The target is a SnoaL-like domain-containing protein from Gemmatimonadota.

Target sequence: MAPPDPHRAVIDRYLAAYNGFNVPGMLEVLHPEVEFRNLAGGEVTAEAHGRAEFRALAERAVTLFRSRRQAVRGYRAEGERAWITVEYEGVLAADLGPELRAGDTLRLTGRSTFVFRDGLIAELVDES

Starting nanobody, numbered sequentially along its chain: EVQLVESGGGLVQAGGSLRLSCVASGIDVWYLNVAWYRQPPGNERDWVATITPPLILYADSVKGRFTVSRDNAKNTLYLQMNSLEPEDTATYYCWDILLDIWGQGTLVTVSS

This is the structural model for those sequences.
Amino acid sequence: MAPPDPHRAVIDRYLAAYNGFNVPGMLEVLHPEVEFRNLAGGEVTAEAHGRAEFRALAERAVTLFRSRRQAVRGYRAEGERAWITVEYEGVLAADLGPELRAGDTLRLTGRSTFVFRDGLIAELVDES
Amino acid sequence: EVQLVESGGGLVQAGGSLRLSCVASGIDVWYLNVAWYRQPPGNERDWVATITPPLILYADSVKGRFTVSRDNAKNTLYLQMNSLEPEDTATYYCWDILLDIWGQGTLVTVSS
Repeated sequence: MAPPDPHRAVIDRYLAAYNGFNVPGMLEVLHPEVEFRNLAGGEVTAEAHGRAEFRALAERAVTLFRSRRQAVRGYRAEGERAWITVEYEGVLAADLGPELRAGDTLRLTGRSTFVFRDGLIAELVDES
Repeated sequence: EVQLVESGGGLVQAGGSLRLSCVASGIDVWYLNVAWYRQPPGNERDWVATITPPLILYADSVKGRFTVSRDNAKNTLYLQMNSLEPEDTATYYCWDILLDIWGQGTLVTVSS
């Protein structure tokens, strides 16, 4: 009998923590040497090397939103890699421009690529 | 203490290009949520662009001509301005949204 997909289970734990503003919970599923990048519009907008840098970014990110949610819409895994497509919804805590104000809902679609090592997320690339 | 310092302004002919810099100190540039604003002579500040981890936004008047980016090694955010027009004449400011910290501004003059 094949076991449940352990990569999907780890990703689900990560996203549940993300959606709940639970930064410690996000860190629990990251490899100590995790490499993180975020791209928006083809530009790298954030990166982190290791858990400590990731924690600092994640704690800054929670202050930008009153609430946030990533919902998985597609999933694929191959070897130690996994890919998701997500629908993102976040209520802003700050004004980003004249048409995106605090209290407005930001909606995006995105993709994330995961590389696993030792059962933990060792590389994460978020694209939107 | 966190500081933002703009530079790179100057006089440029219409149709030309200019790259503005916003150098951060006291914080890594990756942690900033930055908006660029400009203040034309005798007018109020107008929003130009915003760069945050989830998204980059541009004012309609600059889309396709202006690009925001950053250089991690220099702890600097850039505003690349192409196809400049006389109406782009302004003092340009970078501003961290969450920290509410402004730079001192850099003047751009576009001549016809």

All structures and binding outcomes here are predictions from modeling, not measurements.

Modeling suggests that, upon Trp30→Asn in CDR1, the binder retains its affinity for the target. Tryptophan lies along a target strand from Val44 to Glu47. Asparagine reaches only Glu47 but hydrogen-bonds to its backbone, and binder Asn72 also bonds to that residue. Polar contacts seem to offset the lost surface. The parent sequence stays unchanged.

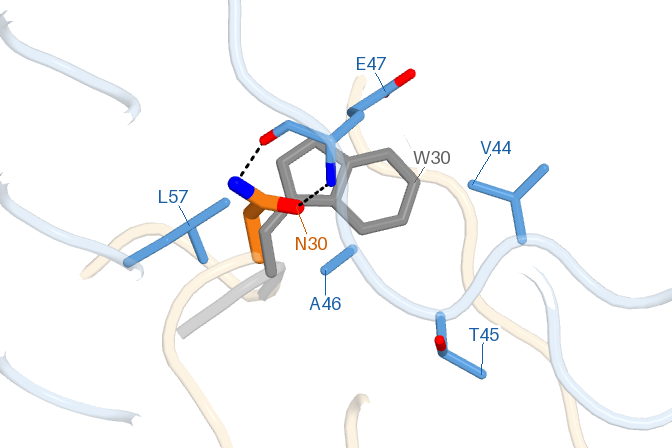
Trp30→Asn beside target Val44 to Glu47, with the old side chain gray, the new one orange and target residues blue. These views use one predicted model apiece and draw its polar contacts as dashes; the discussion ignores those that don't recur across predictions.

For predicted binding, Thr50→Met in CDR2 is very harmful. Threonine rests against Leu96 in a target loop and hydrogen-bonds to its backbone. Methionine is longer and lacks the hydroxyl, which may explain the loss, but the mutant cannot be placed reliably on the target.

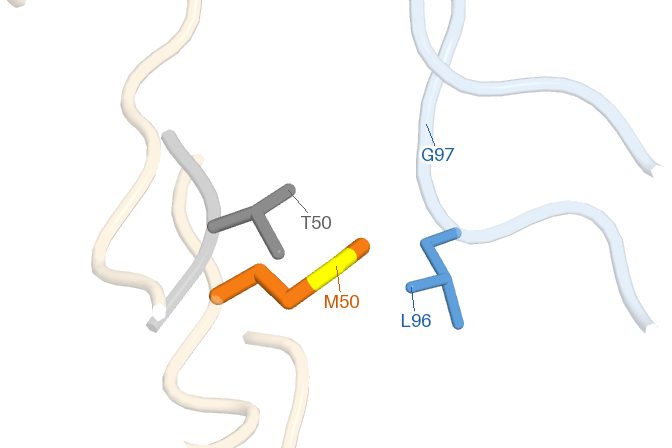
Thr50→Met with target Leu96 and Gly97.

The next swap modeled is Thr52→Lys in CDR2, and it appears to impair binding severely. Threonine only grazes target Thr45, Leu64 and Leu96. A long, charged side chain probably fits poorly between those leucines, though no dependable complex emerges to show it.

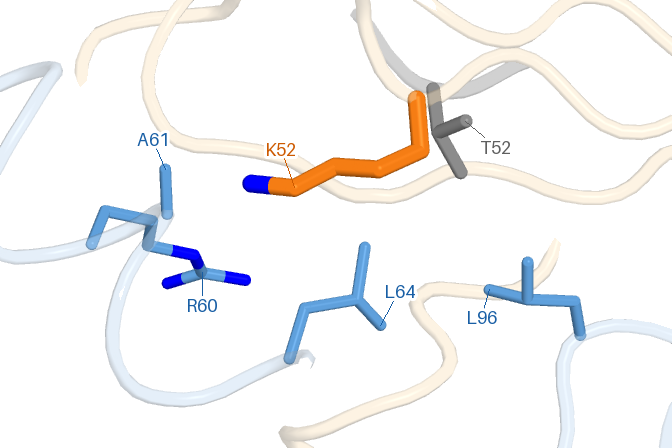
Thr52→Lys with target Arg60, Ala61, Leu64 and Leu96.

The Pro53→Val/Leu98→Ile mutant's predicted grip is tighter than before. In CDR2, valine keeps proline's backbone hydrogen bonds to target Asn38 and Thr45 and its contact with Ala46, while also nestling against Asn38. In CDR3, isoleucine skims target Arg60, Thr63, Leu64 and Ala94 just as leucine does. The visible gain is at position 53, but neither swap is tested alone. Both enter the parent sequence.

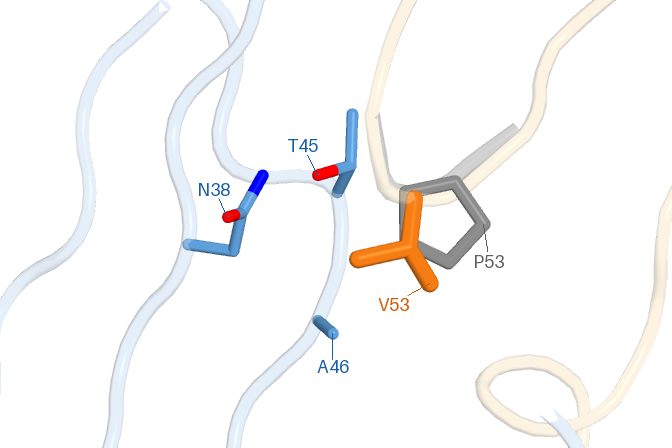
Pro53→Val with target Asn38, Thr45 and Ala46.

Asn33→Ile/Thr50→Ile is predicted to leave the binder far less able to bind. Ile33 in CDR1 meets target Arg60 and Leu64, where asparagine only brushes Leu64. Ile50 still touches target Leu96 but loses the hydrogen bond, although binder Tyr37 forms one to that backbone. Binder Trp47 leaves target Gly97 and Pro98, and Val53 loses its bond to target Thr45. Both replacements of Thr50 remove a hydroxyl, suggesting that it matters, though Ile33 may share the blame.

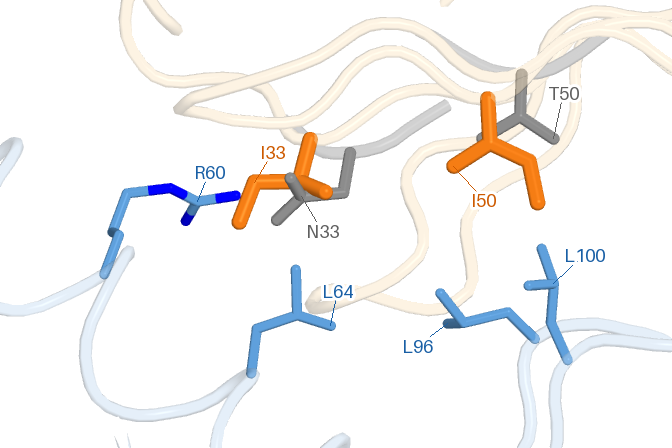
Asn33→Ile/Thr50→Ile with target Arg60, Leu64, Leu96 and Leu100.

In the model, Trp30→Ile/Asn33→Ile performs far worse than the parent sequence. Ile30 abandons the target's Val44 to Glu47 strand for its Glu53 and Leu57. Ile33 settles against target Leu64, while binder Pro54 loses that leucine. Ile33 has now appeared in two large losses, making it suspect without isolating it.

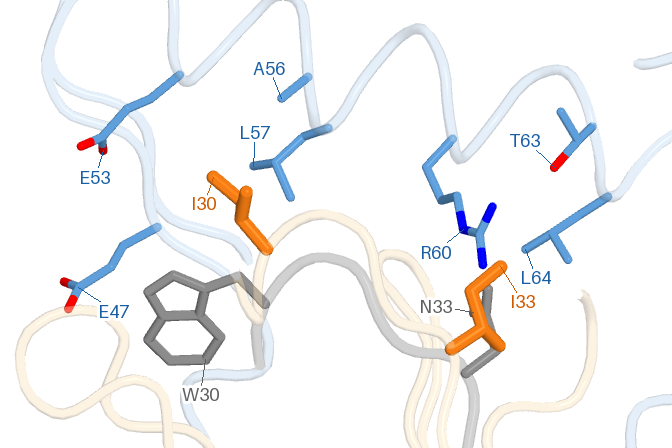
Trp30→Ile/Asn33→Ile with target Glu47, Glu53, Leu57 and Leu64.

Modeling suggests that, upon Pro54→Glu/Leu57→Gly in CDR2, the binder loses much of its affinity. Proline sits against target Leu64 and Phe65, with a backbone hydrogen bond to Ser128. Glutamate instead bonds to target Tyr18, Tyr88 and Asn38 and forms a salt bridge with Arg68. Glycine gives up leucine's contact with target Leu96, and binder Asp60 comes near the like-charged target Glu99. The new polar bonds apparently cannot repay the lost hydrophobic contacts and the cost of burying a charge.

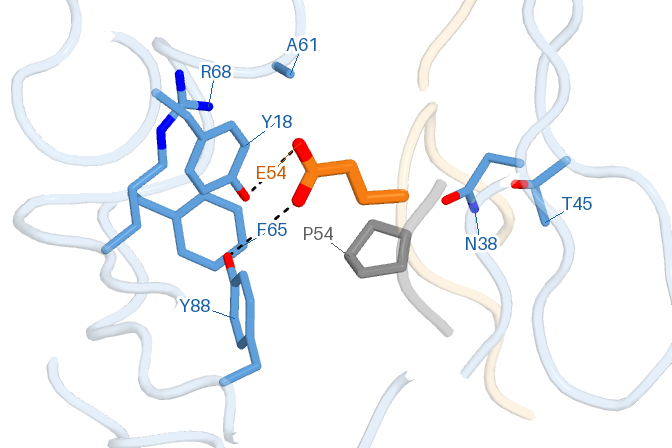
Pro54→Glu with target Tyr18, Asn38, Arg68 and Tyr88.

For predicted binding, Tyr31→Trp/Val53→Leu is harmful. Trp31 in CDR1 covers the same target Ala56, Leu57 and Arg60 as tyrosine but lacks its backbone hydrogen bond to Arg60. Leu53 repeats valine's contacts, and target Leu64 passes from binder Pro54 to Asn33. The larger side chains reach no new partners and may simply crowd the site.

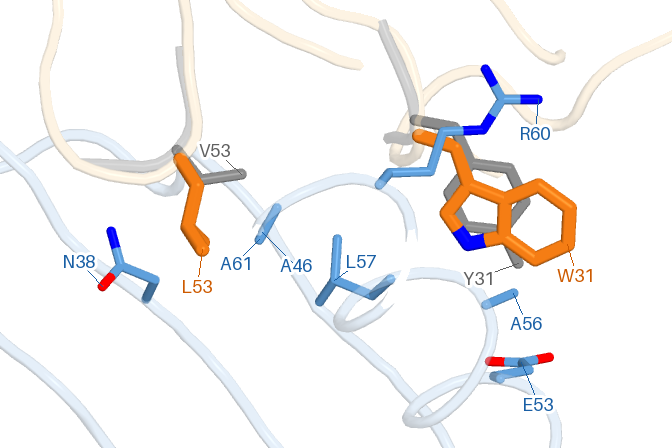
Tyr31→Trp/Val53→Leu with target Asn38, Ala46, Leu57 and Arg60.

Modeled next is Ile51→Asn/Ile56→Glu in CDR2, which appears to impair binding greatly. Both isoleucines lean on target Thr45, and Ile56 also meets Glu43. Asn51 hardly reaches Thr45, while Glu56 keeps it but loses Glu43, plausibly through charge repulsion. Binder Trp30 also slips off target Val44 to Ala46. This strand seems to prefer nonpolar cover.

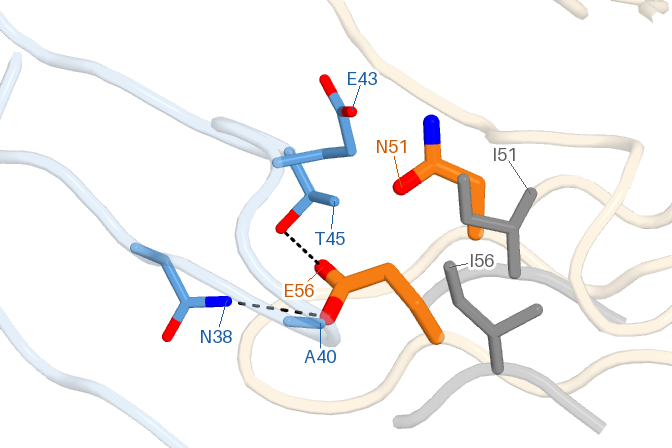
Ile51→Asn/Ile56→Glu with target Asn38, Ala40, Glu43 and Thr45.

The Leu55→Arg/Ile98→His mutant's computed grip is much looser than before. In CDR2, arginine keeps leucine's contact with target Leu106 and adds Leu108, while His98 moves from a glancing touch to firmer contact with target Leu64. More contact does not help here, perhaps because a charge and a polar ring now face leucines with no bonding partners.

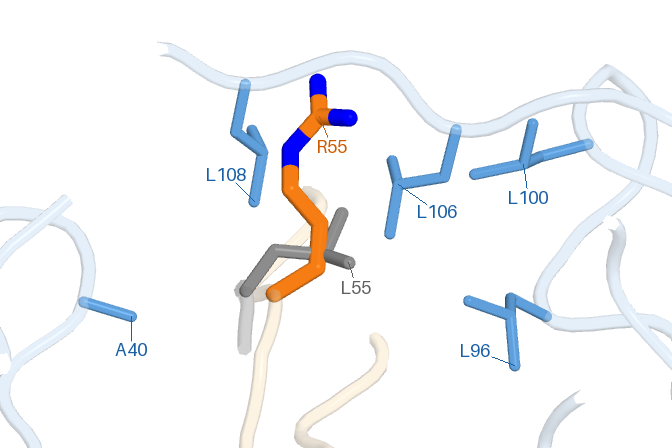
Leu55→Arg with target Leu96, Leu100, Leu106 and Leu108.

Tyr31→Gly/Leu55→Val is predicted to leave the binder better able to bind. Glycine surrenders tyrosine's hold on target Ala56, Leu57 and Arg60, and binder Trp30 leaves target Val44 to Ala46. In exchange, binder Val29 bonds through its backbone to target Arg60, Leu32 rests on Arg60, and Asn33 meets Leu64. Val55 reaches target Leu108 as well as Leu106, as arginine does, but without a charge. A resettled CDR1, a better fit at 55 or both could be responsible. Both swaps join the parent sequence.

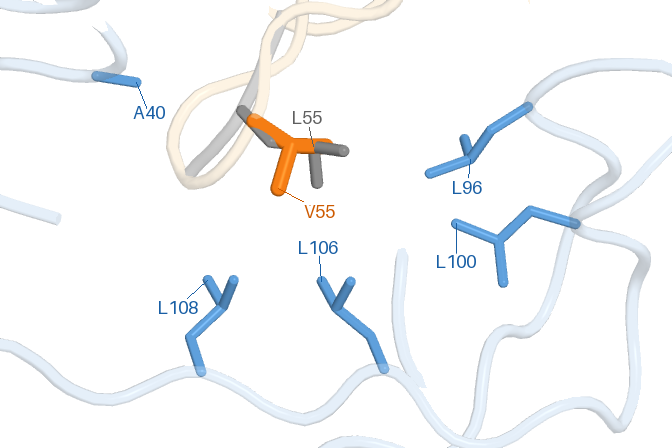
Leu55→Val with target Leu106 and Leu108.

In the model, Val53→Pro/Pro54→Val performs worse than the parent sequence. Pro53 keeps the backbone bonds to target Asn38 and Thr45 but trades close contact with Asn38 and Ala46 for target Leu57. Val54 touches target Phe65 but lacks proline's bond to Ser128, and binder Val29 loses its bond to target Arg60. Moving the rigid proline probably reshapes the CDR2 turn unfavorably.

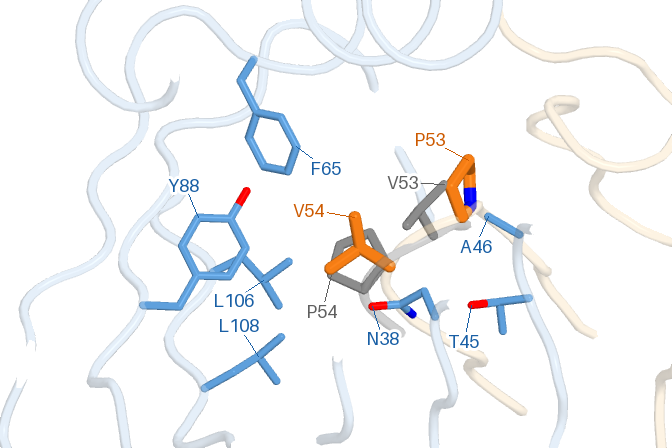
Val53→Pro/Pro54→Val with target Asn38, Thr45, Ala46 and Phe65.

Modeling suggests that, upon Val55→Phe, the binder's affinity falls steeply. The ring keeps target Leu106 and exchanges Leu108 for Leu96 and Leu100. Meanwhile, binder Ile56 loses target Ala40, and binder Leu57 loses target Leu96. Phenylalanine suits leucines chemically, so the likely problem is bulk that displaces its neighbors.

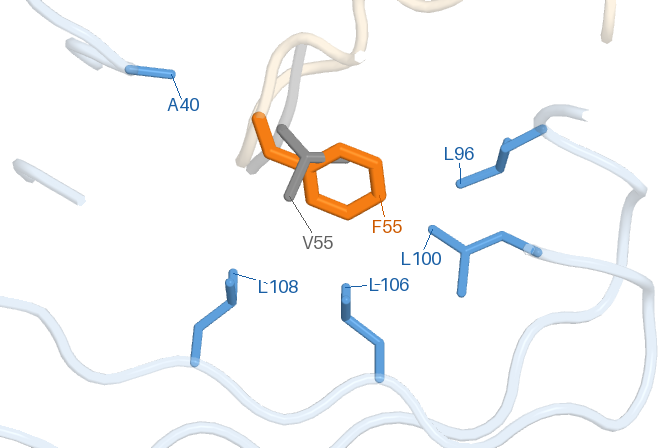
Val55→Phe with target Leu96, Leu100, Leu106 and Leu108.

For predicted binding, Ile27→Arg in CDR1 is inconsequential. Isoleucine touches target Arg60, and the swap brings two positive charges close together. The contacts do not explain why this is tolerated, though flexible side chains in water may soften the repulsion. The parent sequence keeps Ile27.

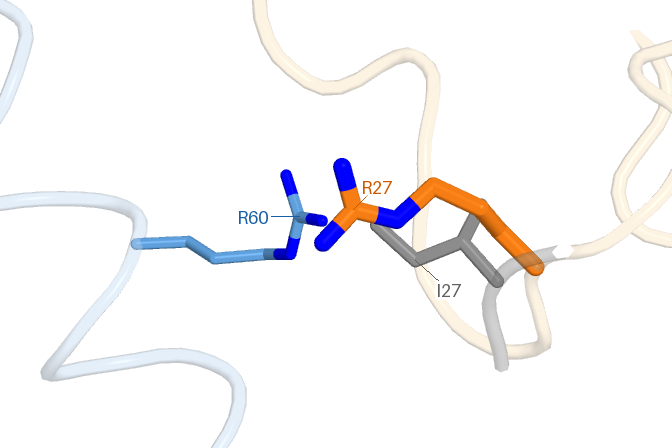
Ile27→Arg with target Arg60.

The case modeled now is Thr52→Ile/Leu57→Phe, and it appears to impair binding sharply. Ile52 contacts target Leu64 and Leu96, as threonine does in the parent sequence. Phe57 leaves target Leu96 for Leu100 and Leu106. Binder Ile56 loses target Ala40, framework Arg70 loses its bond to the target Thr45 backbone, and the bond to target Arg60 shifts from binder Val29 to Leu32. Extra bulk in CDR2 may again be unseating neighboring contacts.

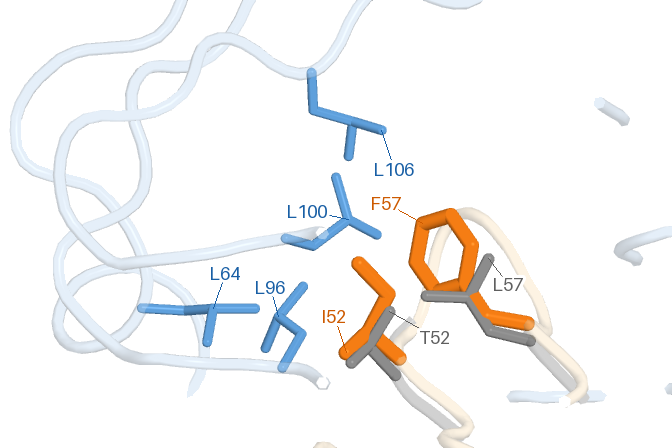
Thr52→Ile/Leu57→Phe with target Leu64, Leu96, Leu100 and Leu106.

With Trp30→Asn made on the current parent sequence, the predicted grip is tighter than before. Tryptophan by now only skims target Arg60. Asparagine bonds to the target Glu47 backbone and, through its own backbone, to Arg60. Binder Asp28 takes over Val29's backbone bond to Arg60, and Asn72 bonds to Glu47, although Thr52 loses target Leu96 and Val55 loses target Leu106. This swap, neutral earlier, probably pays now because tryptophan has no strand contacts left to forfeit. Asn30 enters the parent sequence.

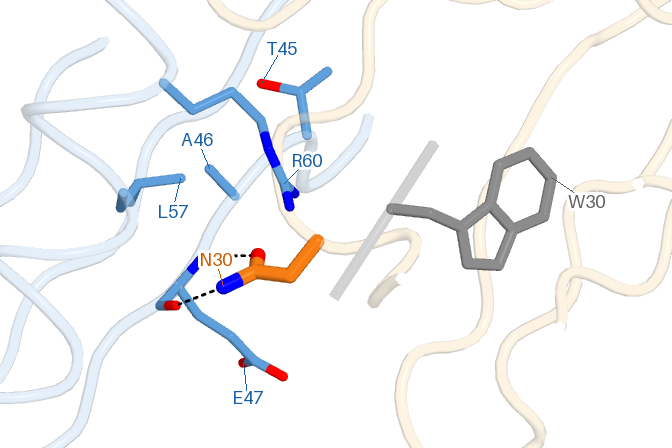
Trp30→Asn, with the old binder laid onto the new pose, beside target Glu47 and Arg60.

Leu32→Phe/Ile56→Thr is expected to leave the binder less able to bind. Phe32 in CDR1 lies against target Arg60 just as leucine does. The smaller, more polar Thr56 holds none of isoleucine's contacts with target Ala40, Glu43 and Thr45. That loss is the likelier cause, though the swaps are not separated.

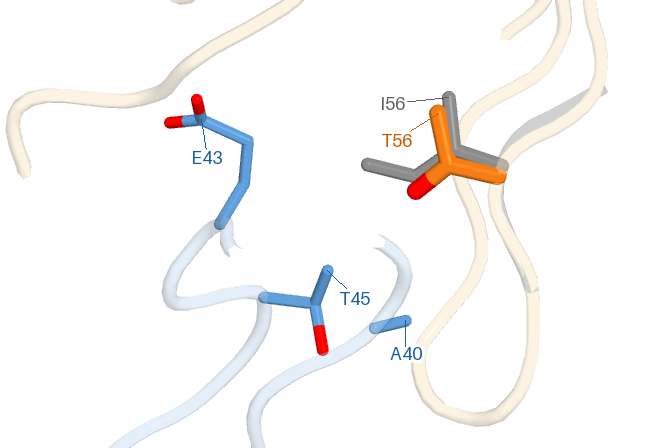
Ile56→Thr with target Ala40, Glu43 and Thr45.

In the model, Asn30→Trp/Leu57→Asp performs far worse than the parent sequence. Restoring tryptophan removes position 30's bonds to target Glu47 and Arg60, along with binder Asp28's bond to Arg60. Asp57 loses leucine's contact with target Leu96, and binder Trp47 loses a hydrogen bond to that residue's backbone. The reversal undoes a predicted gain, and a charge in place of leucine probably adds to the damage.

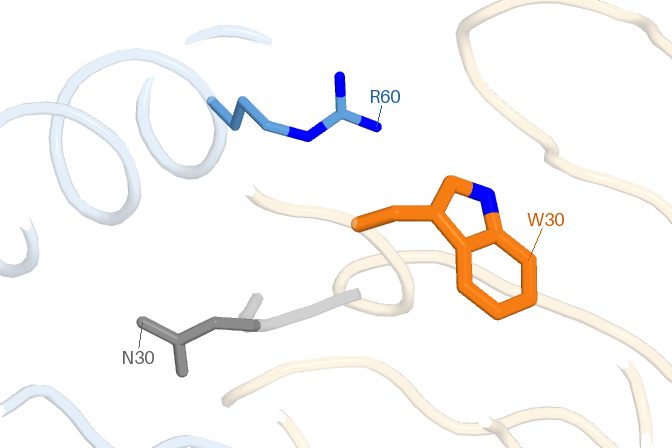
Asn30→Trp, with the old binder laid onto the new pose, beside target Arg60.

The best design carries Trp30→Asn/Tyr31→Gly/Pro53→Val/Leu55→Val/Leu98→Ile. It is predicted to bind far better than the starting nanobody, with a confidently modeled interface.

Final sequence: EVQLVESGGGLVQAGGSLRLSCVASGIDVNGLNVAWYRQPPGNERDWVATITVPVILYADSVKGRFTVSRDNAKNTLYLQMNSLEPEDTATYYCWDIILDIWGQGTLVTVSS

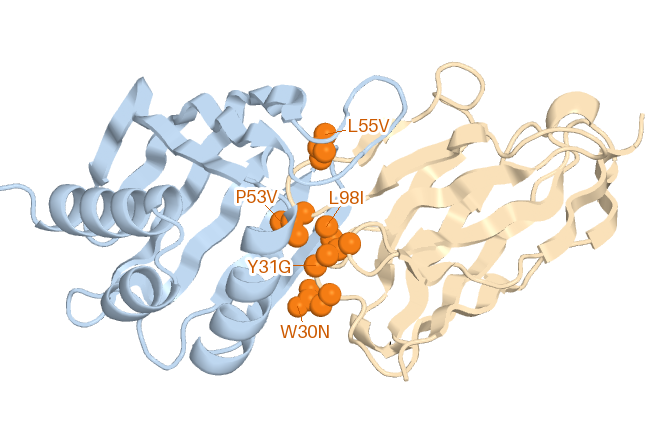
The whole final complex, with the target pale blue, the binder pale orange and side chains that differ from the start as orange spheres.

The predictions favor a binder whose CDR2 fits closely against the target's strands. Val53 supplies backbone bonds to target Asn38 and Thr45, and Pro54 bonds to Ser128 while touching Leu64 and Phe65. Aliphatic Ile51 and Ile56 cover target Thr45, supported by a hydrogen bond from framework Arg70.

At the target's Leu96 loop, the favored arrangement is a small hydroxyl side chain at binder position 50, leucine at 57 and framework Trp47 against target Gly97 and Pro98. Compact residues such as Thr52 and Val55 suit the space nearby.

In CDR1, the predictions favor polar Asn30 alongside Gly31, with backbone bonds to target Arg60 and with Asn30 and framework Asn72 both engaging target Glu47. Binder Asn33 and Ile98 rest on the target helix at Leu64.

The models argue against charged residues at binder positions 52 and 54 through 57, aromatic bulk at 55 or 57, losing the Thr50 hydroxyl, and isoleucine at 33. Much of that evidence comes from paired swaps, and only Met50, Lys52 and Phe55 are predicted to be harmful on their own.